# Shaping a minibinder for dihydrofolate reductase

The target is dihydrofolate reductase from Sciscionella: MTEIGLVAAVAENGVLGDRGGMPWKLPGDLARFKRFTLGHPIIMGRRTFESIGRPLPGRRNLVLSMGSGDPRVEWFSSLDQAVAAAGPGRAFVIGGATVYRAALPFADLVHLTRVHASPEGDTVWEPDLSAFTLAESTRYTEDEIPCTVELYRR

The starting minibinder is: EEEEKKELTEEEKKELVKEAKELKKRSIAFFDAIEKGENKEKLSKEGKKERDELKKEAKKMFDILLKNGLSYEGGLSYILLYLYFYN

Folding the sequences together gives this model.
Amino acid sequence: MTEIGLVAAVAENGVLGDRGGMPWKLPGDLARFKRFTLGHPIIMGRRTFESIGRPLPGRRNLVLSMGSGDPRVEWFSSLDQAVAAAGPGRAFVIGGATVYRAALPFADLVHLTRVHASPEGDTVWEPDLSAFTLAESTRYTEDEIPCTVELYRR
Amino acid sequence: EEEEKKELTEEEKKELVKEAKELKKRSIAFFDAIEKGENKEKLSKEGKKERDELKKEAKKMFDILLKNGLSYEGGLSYILLYLYFYN
């Protein structure tokens, strides 16, 4: 059984920071992202992978696309196939918006960074977390922009 | 007029994005070379110098892109991840 987690950062105005581009500079949040995902399969859309430009080290990279590509990562045509390939344990969805929206109904946990700013941005995502319980909430002020990292579980 | 000095033209923005994409390509090539190298755990003096130069360039370019609303371009966020946390 695969436990599905989402790792995302959203501004107060709903602007989404996916891992291919972010309208903020939060080194602390990058460190937390690394800590959460290292050693676990990560699932992402093709655009997010291409924006990154190479596989993230220390973890399996599972990329959703109708075609194949870079042989250093694993390619799947659907979320269900990627989750099955991830196998038992925890797998993390790391973006983009289309993949977050598709995965949220099946997610067991959500690591959500609330970025306390309202930057300009093209992509907006306001997840419906009403089915989850807020298990942890920690405010960080170590970076130039304060943020609150929340853990939602169900 | 003073406010115009703070804003880039569309041509200037396109050039910044091009520069950011080139910096990303250089950074990826550097990381690929390190991970293919026999001494993955330890950089040479030349490798450390190149890493530090890329780090400075990436930080500067990211700050410029962020200031101009272009931080979604070029994918430099992941280069910062590698430069700060991948030693």

What each mutation does is judged from computed structures and outcomes, with nothing measured.

## The binder's first and third helices

The first variant, Y to L at position 82, brings a predicted gain and becomes the reference, the design to beat. The starting binder has no reliable placement on the target, whereas this one sets L82, in helix 3, against target I52 and R54. A compact aliphatic side chain may fit there more easily than a large ring with a hydroxyl.

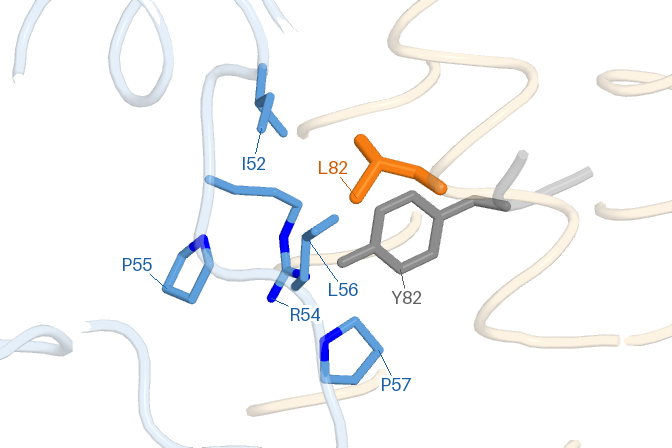
Y to L at position 82 near target I52 and R54, with the old side chain gray, the new one orange and target residues blue. These views use one predicted model apiece and draw its polar contacts as dashes; the text goes by what most predictions agree on, which may be fewer bonds.

Combining E to M at position 35 with L to I at position 80 comes out behind in the prediction. In the reference, binder E35 in helix 1 only grazes target R54, as binder L80 in helix 3 does target L30. The variant's placement is uncertain, and neither mutation can be blamed alone.

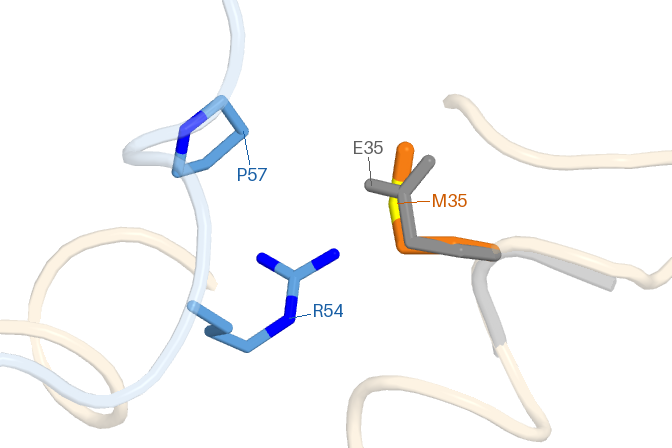
E to M at position 35, with target R54 and P57.

K to R at position 24 leaves the prediction level, so the lysine stays. From helix 1, it hydrogen-bonds to the backbone of target S51, and arginine reaches that of target E50 too. Meanwhile, binder L66 loses touch with target P23.

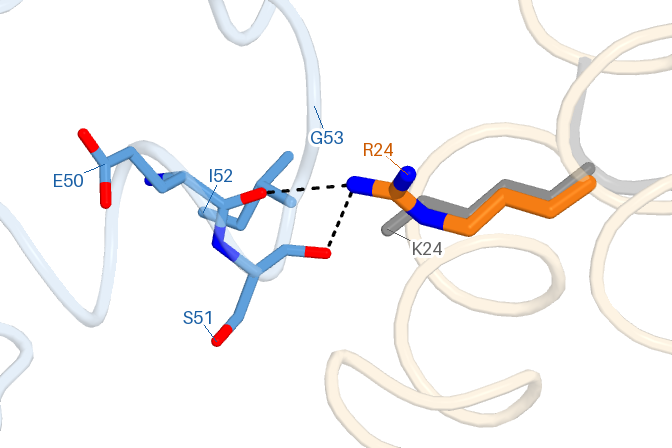
K to R at position 24, beside target E50 and S51.

A large predicted loss follows D to K at position 32. This helix 1 aspartate forms salt bridges with target R54 and R72. Lysine presumably turns attraction into repulsion, and the binder no longer docks convincingly.

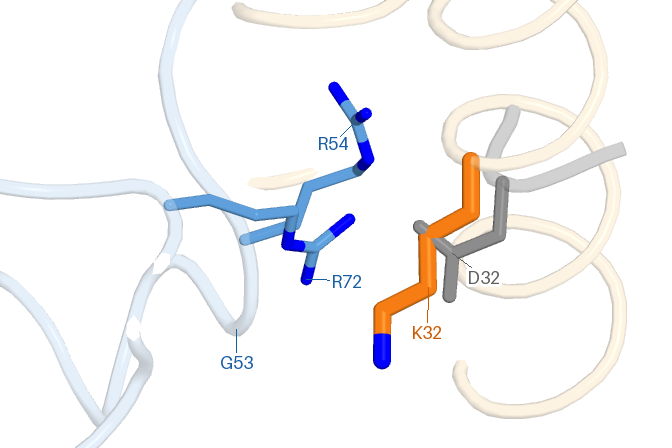
D to K at position 32, overlaid on the reference pose near target R54 and R72.

## The binder's loop at position 72 and helix 1

Y to T at position 72 makes no appreciable predicted difference and is not kept. The tyrosine rests on target P23 and G121 and hydrogen-bonds to the backbone of target E120. Threonine lies against target G21, M22 and P23, while binder D63 and L66 lose their packing with target K25 and P23, respectively. The ring appears dispensable.

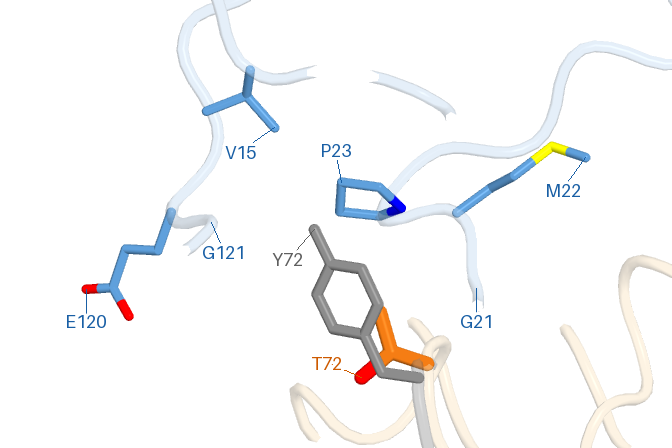
Y to T at position 72, with target G21, P23 and E120.

With K to A at position 24, the prediction holds steady and the reference stands. Alanine makes no lasting contact, and binder I28 also slips off target G53. The lysine's hydrogen bond to target S51 therefore seems to contribute little.

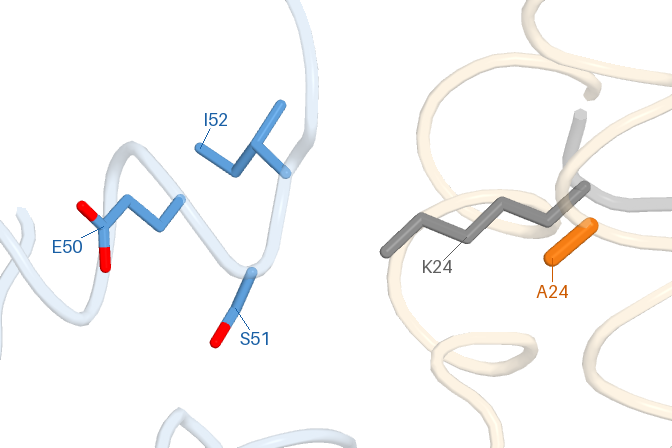
K to A at position 24, near target S51 and I52.

D to Y at position 32 comes out far behind in the prediction. Neutral tyrosine cannot make the salt bridges to target R54 and R72, and no dependable pose emerges. Together with the lysine variant, this suggests that the negative charge itself matters, although added bulk may also hurt.

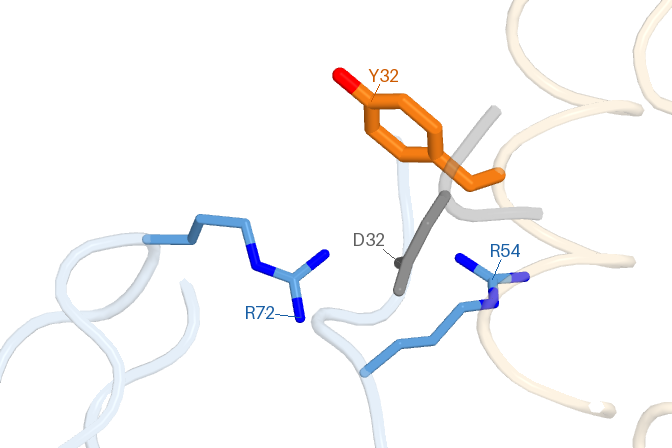
D to Y at position 32, with target R54 and R72.

K to F at position 24 gives a predicted loss, leaving the binder's position in doubt. Since alanine gives up the hydrogen bond to target S51 at no evident cost, the likelier problem is a rigid, nonpolar ring crowding the target's backbone.

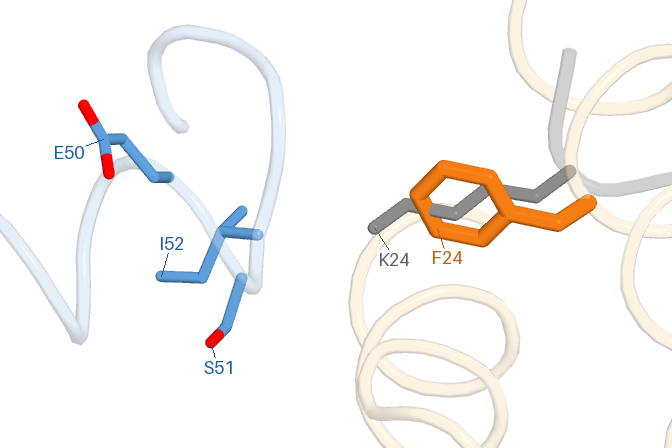
K to F at position 24, beside target E50 and S51.

## Around target P57, R54 and K25

F to I at position 85 is neutral in the prediction and is not adopted. The helix 3 phenylalanine nestles among target F33, K34, L56, P57 and R59, and isoleucine retains all but F33. This site apparently does not require an aromatic ring.

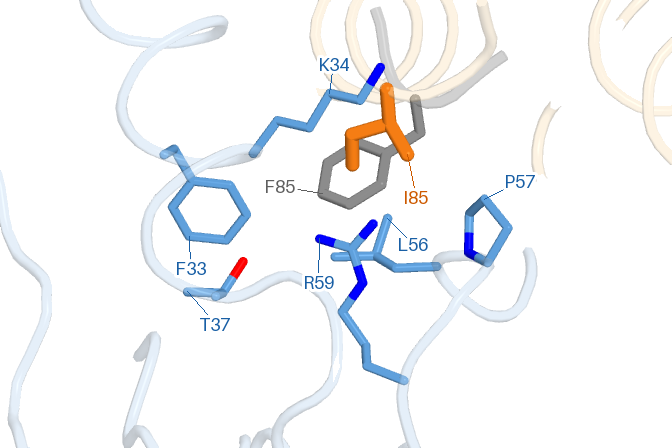
F to I at position 85, among target F33, K34, P57 and R59.

For E to W at position 35, the predicted loss is large, and the docking becomes unreliable. The glutamate's glancing contact with target R54 hardly explains so strong an effect. Its charge may suit the nearby arginines even at a distance, and tryptophan may be too bulky.

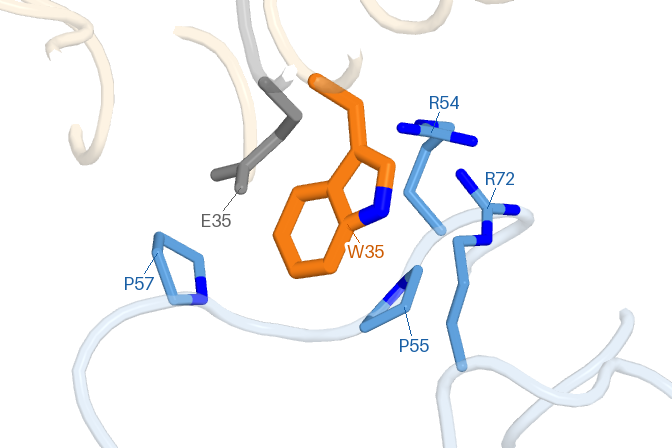
E to W at position 35, near target R54, P57 and R72.

E to K at position 35, together with Y to M at position 72, falls far behind in the prediction. The variant reverses a charge near target R54, removes the tyrosine that bonds to target E120, and has no settled pose. Because threonine is tolerated at 72, suspicion falls on the lysine, though the pair cannot prove it.

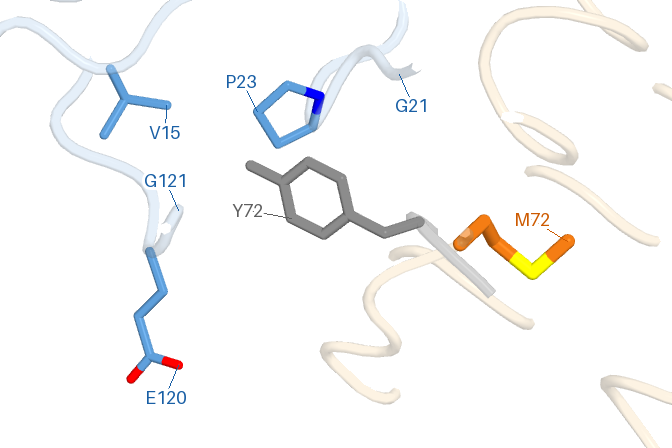
Y to M at position 72, overlaid on the reference pose near target P23 and E120.

Pairing I to L at position 28 with Y to S at position 78 yields a predicted tie, and neither is retained. In helix 1, leucine keeps the contact with target G53 and adds R54. In helix 3, tyrosine lies against target G21, S51 and I52, whereas serine touches I52 and hydrogen-bonds to the S51 backbone. Binder L80 and L81 gain packing while D63 and L66 lose it, so the changes may offset each other.

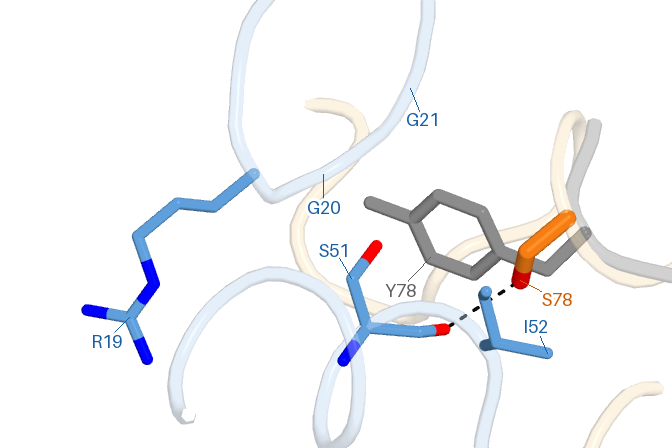
Y to S at position 78, with target G21, S51 and I52.

F to K at position 62 plus Y to W at position 72 produces a predicted loss. Binder F62, in helix 2, leans on target W24 and K25, so lysine would trade ring packing for a nearby like charge. Tryptophan might also crowd target P23. With the placement unresolved and the mutations coupled, either could be responsible.

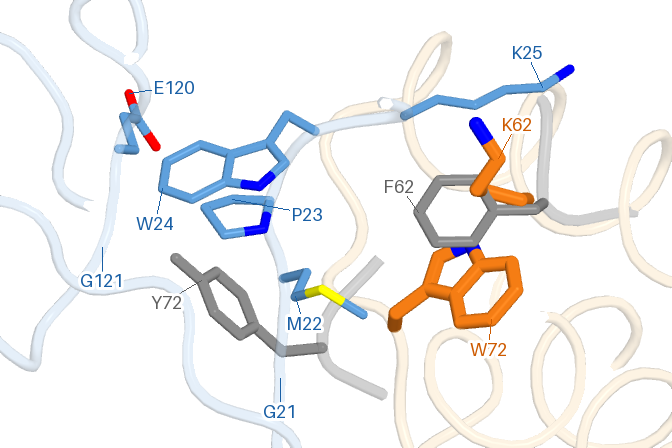
Y to W at position 72 and F to K at position 62, overlaid on the reference pose near target P23, W24 and K25.

E to S at position 35 comes out behind in the prediction, without a trustworthy pose. Serine is small, so crowding cannot account for every loss here. All the replacements tried remove a negative charge near target R54, which is the most plausible common cause.

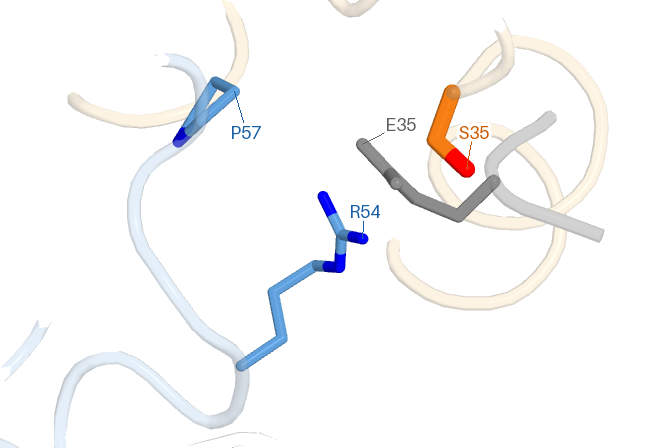
E to S at position 35, with target R54 and P57.

A predicted loss accompanies D to P at position 63. The aspartate packs against target K25 and forms a salt bridge with it. Proline removes the charge and, lacking a backbone amide hydrogen, may distort helix 2; either could explain why the docking turns uncertain.

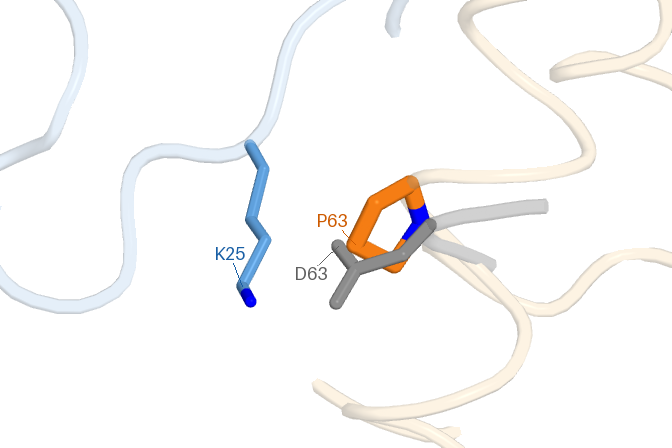
D to P at position 63, beside target K25.

## The target's L30–L38 stretch and the binder's phenylalanines

F to Q at position 85 delivers a large predicted gain and becomes the reference. Glutamine preserves packing with target F33, K34 and P57, while adding hydrogen bonds to target R59 and the backbone of target L30. Neither phenylalanine nor isoleucine has a side chain that can do this, suggesting that a seemingly hydrophobic site rewards a polar tip.

Elsewhere, binder E35 gains a salt bridge with target R72, and binder K59 takes over from D63 in packing against target K25. Binder D63 now sits near the like charge of target E144, and binder Y84 loses a backbone hydrogen bond to target K34.

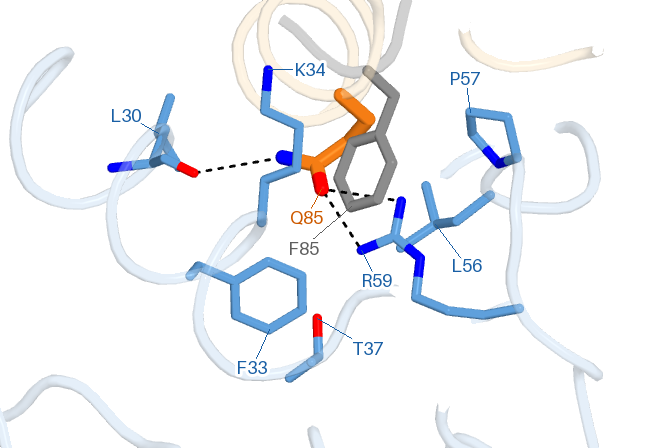
F to Q at position 85, among target L30, F33, K34 and R59.

E to I at position 41, combined with I to T at position 79, comes out ahead in the prediction, and both enter the reference. In a binder loop, glutamate touches only target P57, while isoleucine also reaches target L38. In helix 3, threonine gives up a marginal contact with target I52. Binder N39 gains a hydrogen bond to the backbone of target G58, and binder E35 loses its bridge to target R72. Better nonpolar packing at 41 is a plausible explanation, but neither mutation is tested alone.

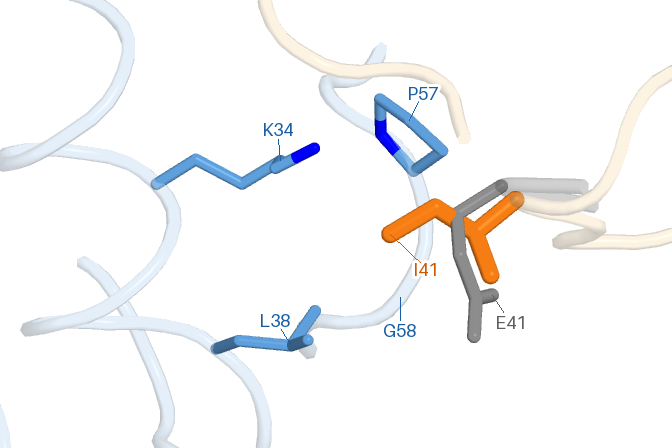
E to I at position 41, near target L38 and P57.

F to D at position 31 with F to Y at position 62 causes a large predicted loss. In the reference, binder F31 in helix 1 rests on target R54, and binder F62 covers target P23, W24 and K25; the variant cannot be placed with confidence. Aspartate may sacrifice useful packing despite complementing arginine's charge, or tyrosine's hydroxyl may fit poorly.

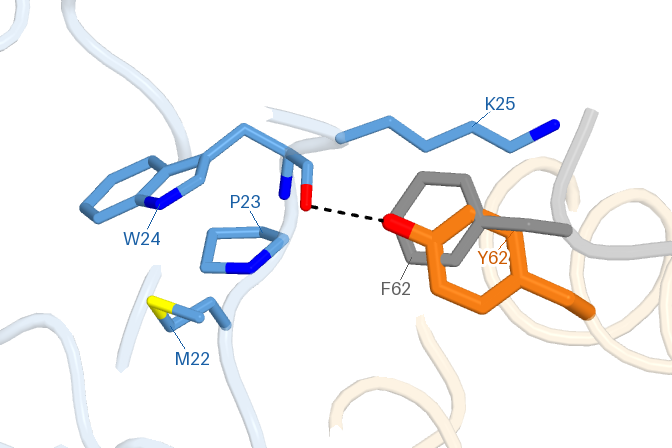
F to Y at position 62, with target P23, W24 and K25.

## The whole interface

The best design, far ahead of the start in the prediction and confidently placed, carries I41, T79, L82 and Q85: EEEEKKELTEEEKKELVKEAKELKKRSIAFFDAIEKGENKIKLSKEGKKERDELKKEAKKMFDILLKNGLSYEGGLSYTLLLLYQYN

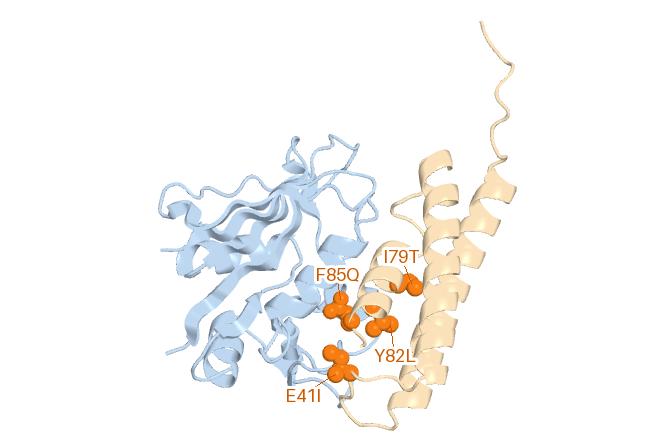
The final complex, with the target pale blue, the binder pale orange and side chains that differ from the start as orange spheres.

The predictions favor a binder whose helix 3 offers leucine at 82 against target R54 and glutamine at 85 to both pack and hydrogen-bond between target L30 and R59. They favor acidic side chains at binder positions 32 and 35, facing the target's R54 and R72 patch, and probably at 63, facing target K25. Isoleucine at 41 and phenylalanine at 31 and 62 also look useful, although that evidence comes from paired mutations.

Binder positions 24 and 72 accept smaller side chains, as does 78 alongside L28. The predictions argue against removing the helix 1 acids at 32 and 35, placing phenylalanine at 24, or introducing proline at 63.